# Reshaping a nanobody's interface with RidA

The target is the enamine deaminase RidA from Kordiimonas.

Target sequence: MKQVLKTMCLAGLVAGVPGAAMAESARDRADVIVPERWKNTYENWHFAPAVKIDGRIYLSGAVATPIDGDAVAGYHRVWQRIEEILRASGASLDDIVEMTTFHTDLQAQLPDFMAVKDDYIRAPYPAWTAIGITELATPAGIAEVKVVAHVSDVVPAQ

Starting nanobody, numbered sequentially along the chain: EVQLVESGGGLVKPGGSLRLSCAASGFTISEYDMFWFRQAPGKEREFVSAINLLGRTSYADSVKGRFTISRDNAKNSLYLQMNSLRAEDTAVYYCVTGDLAEDAGELYWGQGTLVTVSS

The two are predicted to dock like this:
């Protein structure tokens, strides 16, 4: 093996690979999005409202809880919380590409959930999975909405 | 110290209009989620409308297209314009704010204003 070639390759590669030598974890490179309303949640419960990396925005599940026993009000609020987080991430509801929804009483709840969802989610529609579950981590919760959004900083070629 | 004072209720004929007002004090209305709820005689309170800190509005299906929520940040006031009123709109209407913290926060209610829709 040539000792000179190893030395010259290392010197050249060090100049060409400083980013690789300084590689950070995905979360170290990401933008962690913590709007003011969620500051205590982030600091005390140790999860982010959203993590943005490489044009992808991963939201924590948002829980719908009835407002004064009113489920429809709770559904409106959960979509508006998602919108608030998306706007803080530089996105909108139109940037949602995938959603997963978890319902404590799916058959009874789905008609009202869908009617409210249609006020916020318009065509072209995102991928959607809806499932019934026994309970949520939040005891008063009736649904949880998990979304992934995607944005681009580059205008696509026409 | 949070106070919500509703006004503008009254008697109105079917098909008529009313505008409800809610004067808020002790907080800045544009920084919180604001709601209208109503309670008809013998019924549970129900959601009518909301406006959030971004200005996004929402409505119960029973009032959509007839009612309009708005706010005036300079007057620290919330409004509900009610058009094409029906007998089933007869209720006490409440101004509500629910967000001094995360979604599990306490609700603050006004005293309510009575709307009667009758011939």
């Amino acid at each position: 093996m040539k000792q000179v070639l190893k030395t010259m390759c290392l010197a050249g590669l060090v100049a060409g690979v400083p980013g690789a030598a300084m590689a950070e974890s995905a979360r170290d490179r990401a933008d962690v999005i913590v709007p003011e309303r969620w500051k205590n949640t982030y600091e005390n419960w140790h999860f982010a409202p959203a993590v943005k990396i490489d044009g992808r925005i991963y939201l924590s599940g948002a829980v719908a809880t009835p407002i004064d026993g009113d489920a429809v009000a709770g559904y409106h609020r959960v979509w508006q919380r998602i919108e608030e987080i998306l706007r803080a991430s530089g996105a909108s509801l139109d940037d949602i590409v995938e959603m997963t929804t978890f319902h404590t009483d799916l058959q009874a709840q789905l008609p009202d959930f869908m009617a409210v969802k249609d006020d916020y989610i318009r065509a072209p529609y995102p991928a959607w999975t809806a499932i019934g579950i026994t309970e949520l981590a939040t005891p008063a919760g009736i649904a949880e909405v998990k979304v992934v959004a995607h944005v681009s900083d580059v205008v696509p070629a026409q | 110290e949070v106070q919500l004072v509703e006004s503008g209720g009254g008697l109105v004929k079917p098909g008529g209009s009313l505008r409800l007002s809610c004067a808020a004090s002790g907080f800045t209305i544009s920084e919180y989620d604001m709601f209208w709820f109503r309670q008809a005689p013998g019924k549970e309170r129900e959601f009518v409308s909301a406006i959030n800190l971004l200005g996004r509005t929402s409505y119960a299906d029973s009032v959509k297209g007839r009612f309009t929520i708005s706010r005036d940040n300079a007057k620290n006031s919330l409004y509900l314009q009610m058009n094409s009123l029906r007998a089933e709109d007869t209720a006490v209407y409440y101004c509500v704010t629910g967000d001094l913290a995360e979604d599990a926060g306490e609700l603050y209610w006004g005293q309510g204003t009575l709307v009667t829709v009758s011939s």

All structures and changes in binding are computed predictions, unconfirmed by measurement.

## CDR2 and the middle of CDR3

Introduce L54F+S58V into the starting nanobody, the first baseline, and you get a large decline in predicted binding. In CDR2, L54 rests against target E84 and S58 against target H76, both on one helix. The replacements are bulkier and may crowd it, but the variant has no reliable pose to confirm this.

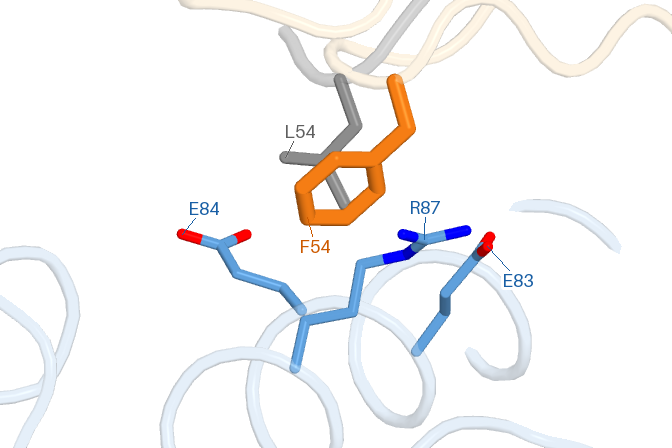
L54F near target E83, E84 and R87, with the old side chain gray, the new one orange and target residues blue. Only one of the repeated predictions is pictured each time, with dashes for its possible hydrogen bonds; the discussion ignores those that don't recur across predictions.

S58V+L100N may render the binder far less potent than the baseline, the model predicts. The small hydroxyl beside target H76 again gives way to a branched hydrocarbon, while L100 in CDR3 has no lasting contact to lose. The new contacts are uncertain, though S58V is common to both losses.

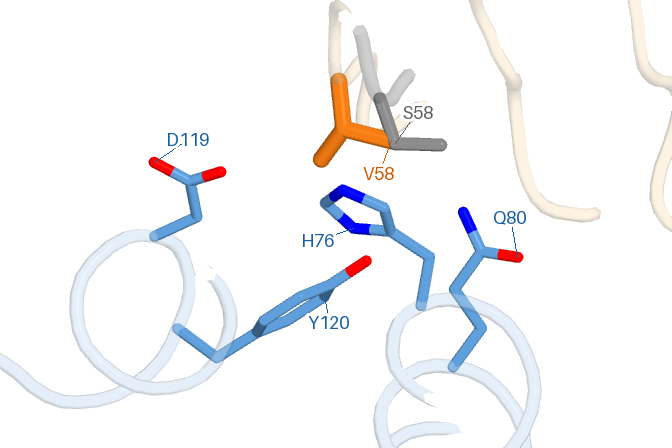
S58V beside target H76, Q80, D119 and Y120.

When N52V+E102M is modeled, the complex is strongly destabilized. Valine cannot reproduce the side-chain hydrogen bond from N52 to target Q80, and methionine removes a charge that only brushes target R37 and T41. Without a dependable pose, either could be responsible.

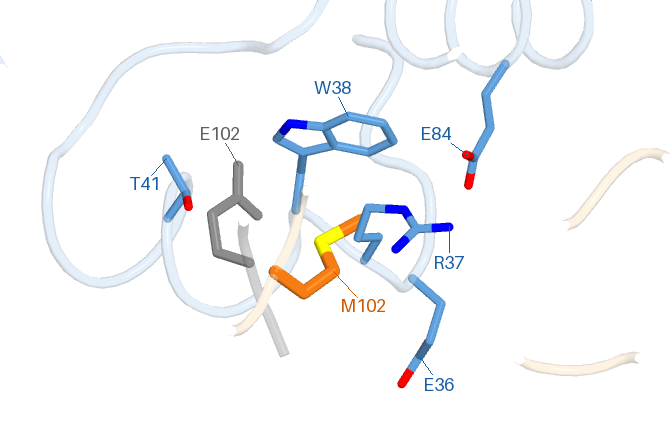
E102M, laid onto the baseline pose, near target R37, W38 and T41.

For the binder carrying Y59F+L100N, predicted association is strongly favored over the baseline. Y59 only grazes target H76, whereas F59 hydrogen-bonds to it through the backbone. N100 bonds to target R37 through both backbone and side chain. Nearby, the backbones of binder A101 and E102 reach target R81, and E102 settles against target W38, although binder D103 loses its salt bridge to R81.

A polar residue at 100 plausibly helps seat the loop among these arginines, but neither substitution is tested alone. Both enter the new baseline.

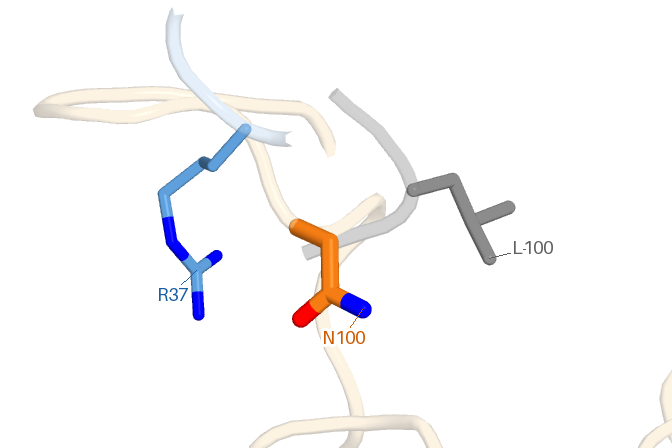
L100N next to target R37.

Try S58Y+N100S, and binding drops sharply, per the model. Tyrosine puts a large ring where serine meets target H76, and the shorter S100 may not reach target R37 as asparagine does. Both ideas are tentative, since the variant cannot be placed reliably.

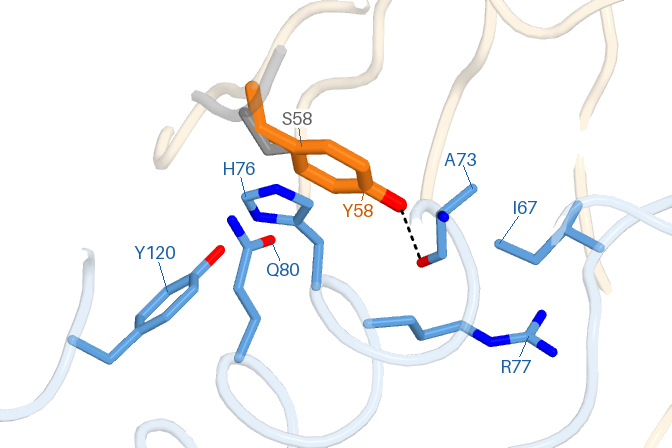
S58Y among target A73, H76, R77, Q80 and Y120.

Introduce I29F+S58V and predicted binding declines steeply. I29 in CDR1 makes no persistent contact, so a ring there might alter the loop's own shape, while valine again replaces the serine against target H76. No clear pose emerges to separate the effects.

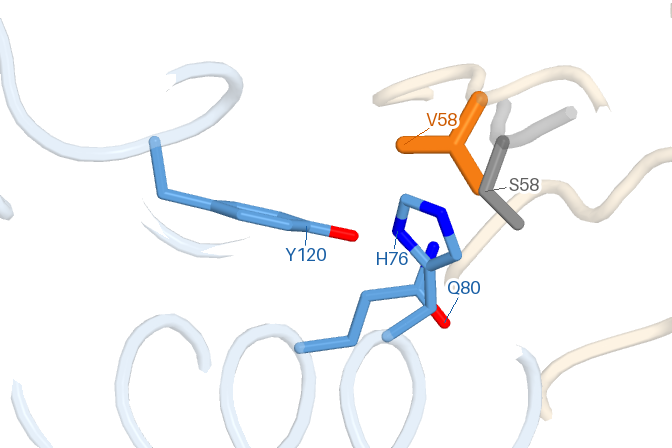
S58V with target H76, Q80 and Y120.

## The flanks of CDR3 and the helix facing CDR2

G98D may render the binder more potent, according to the prediction. Glycine has no regular partner on the target, whereas aspartate forms a salt bridge with target R77, and binder D103 gains contact with target V63. Pairing an acid with this basic patch is the likely benefit. G98D joins the baseline.

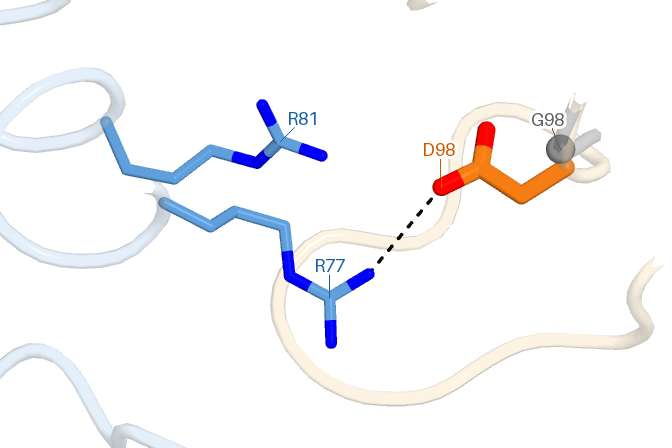
G98D near target R77 and R81.

When S58V+L107V is modeled, the complex is greatly destabilized. V58 keeps the contact with target H76 and adds target Y120. L107 lies against target I67 and D68, but the shorter valine only skims target I67 and R77. Framework residues F37 and F47 also lose their packing against target D68 and D70, respectively, and N52 loses its bond to target Q80, suggesting that the binder shifts.

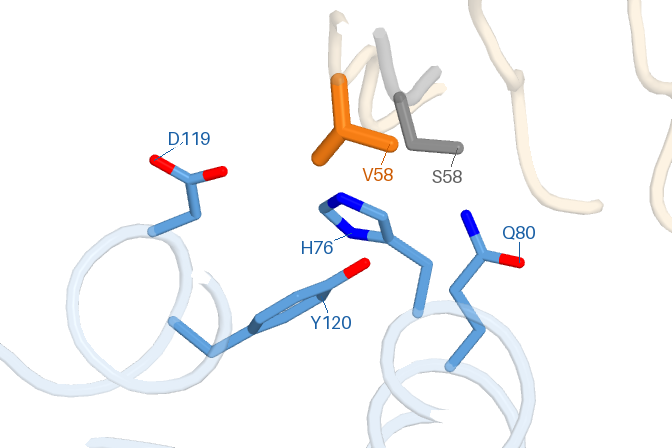
S58V amid target H76, Q80, D119 and Y120.

For the binder carrying L54F+S58V, now built on the current baseline, computed association is strongly disfavored. F54 extends beyond target E84 to E83 and R87, and V58 again adds target Y120. Yet the same F37, F47 and N52 contacts disappear, so extra local contact may come at the cost of overall fit.

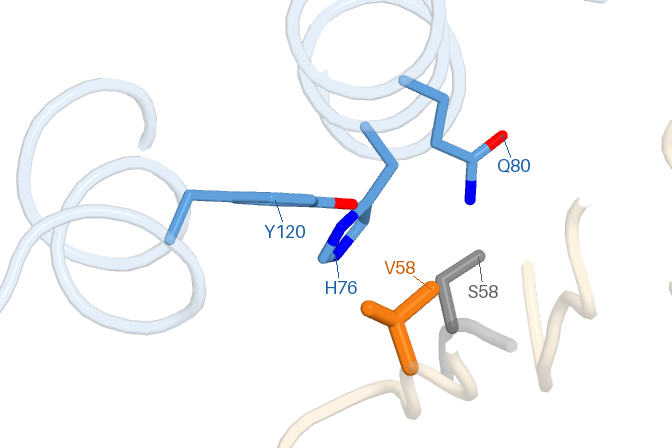
S58V near target H76, Q80 and Y120.

Try L107V alone, and modeled binding drops steeply. Valine loses target D68 and scarcely reaches target I67, and the same three contacts vanish elsewhere. This substitution is therefore harmful by itself, probably because leucine's extra length is needed to cover the hydrophobic I67.

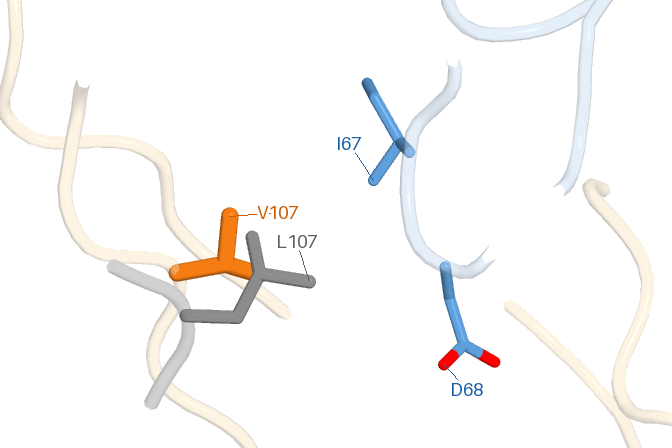
L107V beside target I67 and D68.

## Polar contacts across the loops and the edge of CDR2

Introduce N52Q+D103Q and you get a large fall in predicted binding. The longer Q52 touches target Q80 but no longer hydrogen-bonds to it. Q103 preserves the contacts with target V63, T65 and R77 and adds a bond to target T138, while giving up a negative charge near the arginines. The lost bond or the lost charge may outweigh that gain.

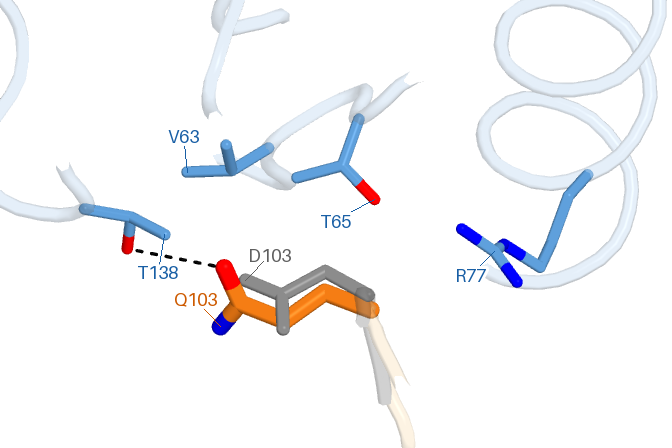
D103Q among target V63, T65, R77 and T138.

D33Y+S58T is expected to render the binder far less potent. In CDR1, salt bridges from D33 to target R37 and R81 give way to hydrogen bonds from tyrosine to target E84 and the Q80 backbone. T58 adds a bond to target H76 and touches target Y120, while binder N52 loses its bond to Q80. The new bonds apparently do not compensate.

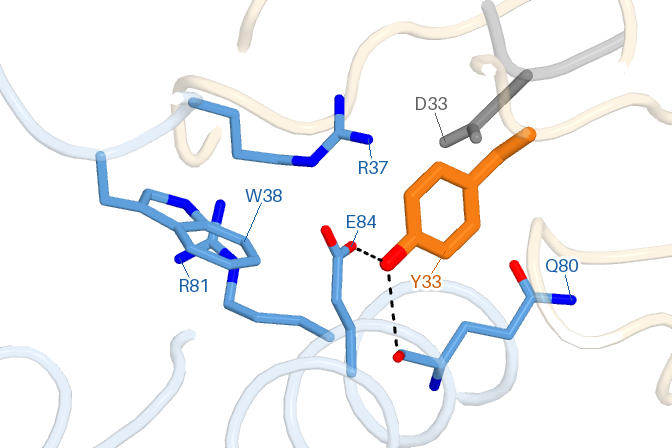
D33Y near target R37, Q80, R81 and E84.

When R56V+E102W is modeled, the complex is severely destabilized. R56 forms a salt bridge with target E83 and lies along target Q80 and Y120, while E102 engages target W38, T41 and R81. Valine lacks arginine's charge and reach, and tryptophan may be too bulky, but no trustworthy pose shows which matters.

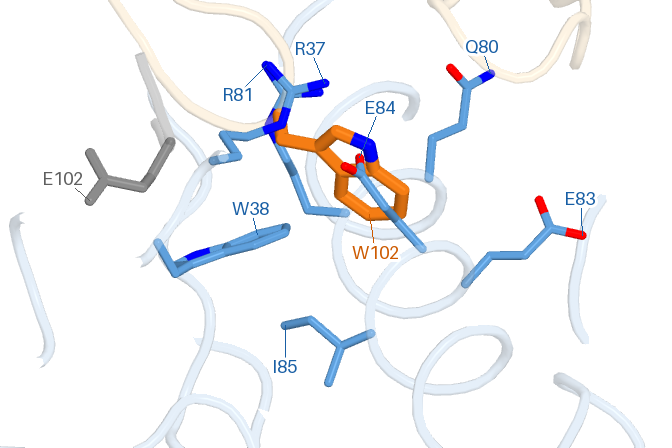
E102W, overlaid on the baseline pose, near target R37, W38, R81 and E84.

For the binder carrying F59V, predicted association is disfavored relative to the baseline. In this background both side chains only graze target H76, and binder L53 gains contact with target E84. The contacts do not explain the decline.

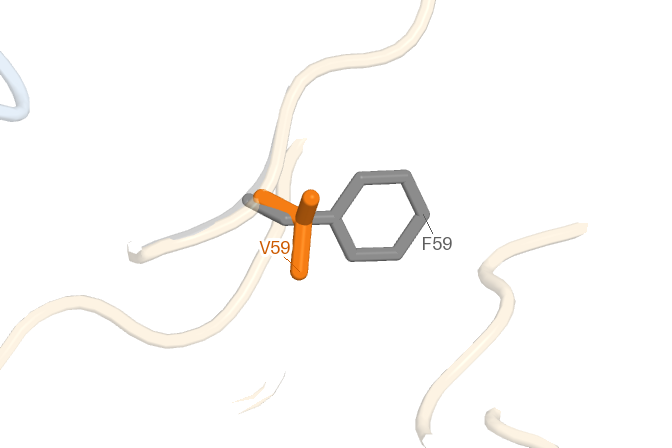
F59V, with no target residue close enough to be drawn.

Try L54Y+S58Q, and binding falls sharply in the model. Larger side chains replace those against target E84 and H76, and the pose becomes uncertain. Both replacements carry polar groups, so polarity alone does not seem to make added bulk acceptable.

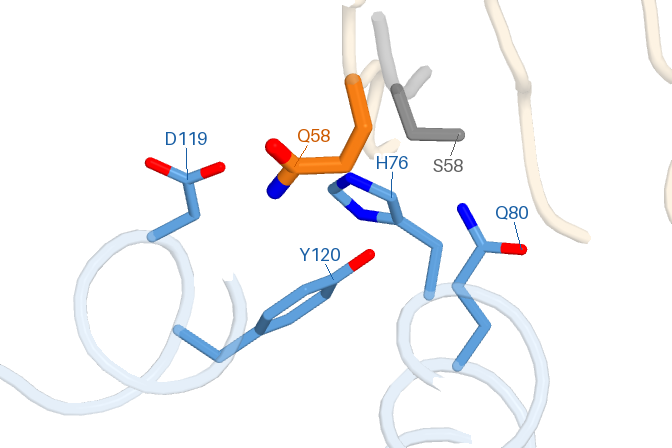
S58Q beside target H76, Q80, D119 and Y120.

Introduce F59H+D103Q and computed binding declines greatly. H59 stays at the margin of target H76, Q103 again adds a bond to target T138, and binder R56 gains one to the backbone of target D119. These contacts offer no clear cause, though both D103Q variants lose the same charge.

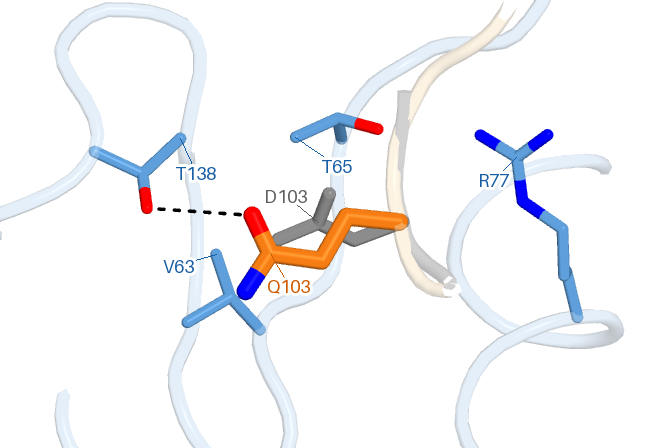
D103Q with target V63, T65, R77 and T138.

## Around target Q80

D33N may render the binder much less potent, the model indicates. The neutral amide gives up the salt bridges to target R37 and R81 and hydrogen-bonds to target Q80 instead. Binder N52 loses its own bond to Q80, so the two asparagines may be competing for one partner.

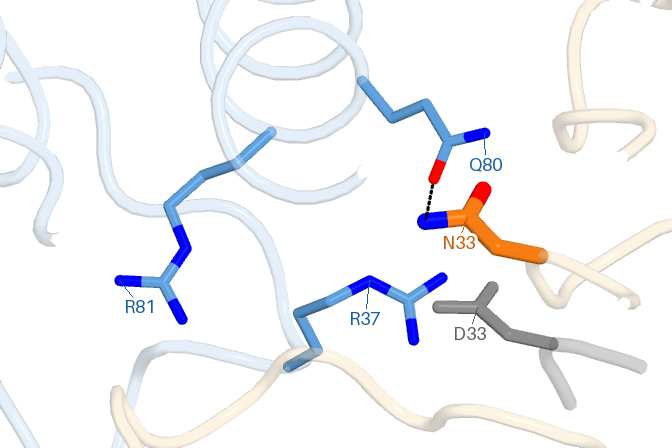
D33N near target R37, Q80 and R81.

When D33N+N52S is modeled, the complex is stabilized. N33 and S52 both rest against target Q80, without the earlier salt bridges or hydrogen bond. Binder F35 gains target A73, and the backbone of binder E31 bonds to target R37, as it does with D33N alone.

Adding N52S thus turns a large predicted loss into a gain, perhaps because the smaller serine leaves room for N33 beside Q80. Its effect without D33N is unknown. Both substitutions are kept.

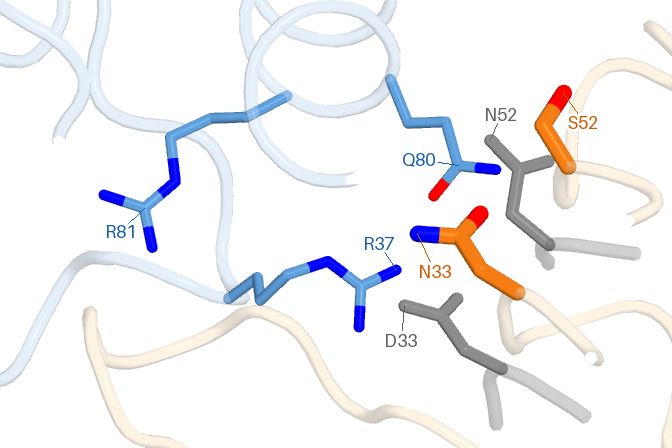
D33N+N52S with target R37, Q80 and R81.

## The whole interface

The best design carries D33N+N52S+Y59F+G98D+L100N and is predicted to bind far better than the starting nanobody, with a confidently modeled interface.

Final sequence: EVQLVESGGGLVKPGGSLRLSCAASGFTISEYNMFWFRQAPGKEREFVSAISLLGRTSFADSVKGRFTISRDNAKNSLYLQMNSLRAEDTAVYYCVTDDNAEDAGELYWGQGTLVTVSS

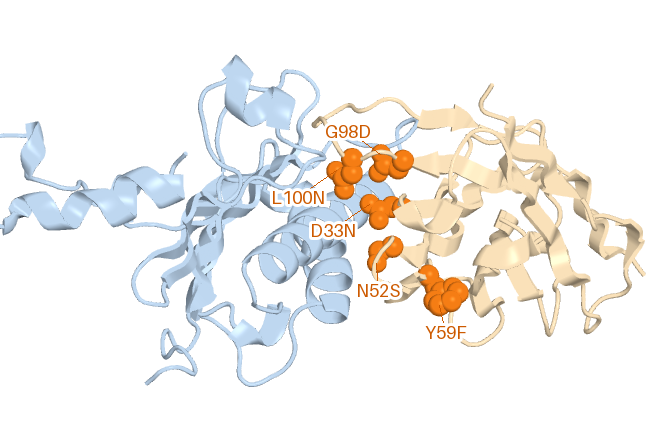
The final complex, with the target pale blue, the binder pale orange and side chains that differ from the start as orange spheres.

The predictions favor a polar, acidic CDR3 against target R37, R77 and R81. In the final model, binder D98 pairs with R77, D103 pairs with R81, and N100 hydrogen-bonds to both. The acid at 98 has the most direct support, since it helps on its own.

Target I67 is best covered by sizable hydrophobic side chains, here binder F35, F37, L107 and W109, and shortening L107 to valine is costly. Binder F47 lies on the adjacent helix, while binder R45, R56 and K64 supply positive charges for target D68, E83 and D119, respectively.

Near target Q80, the predictions favor asparagine at binder position 33 when serine accompanies it at 52, and disfavor D33N alone. At 59, they prefer phenylalanine to valine. They also favor keeping S58 small and avoiding aromatic rings at 54, large hydrophobic residues at 102 and glutamine at 103. Every variant making such changes fares far worse, although each carries two substitutions, so individual blame remains an inference.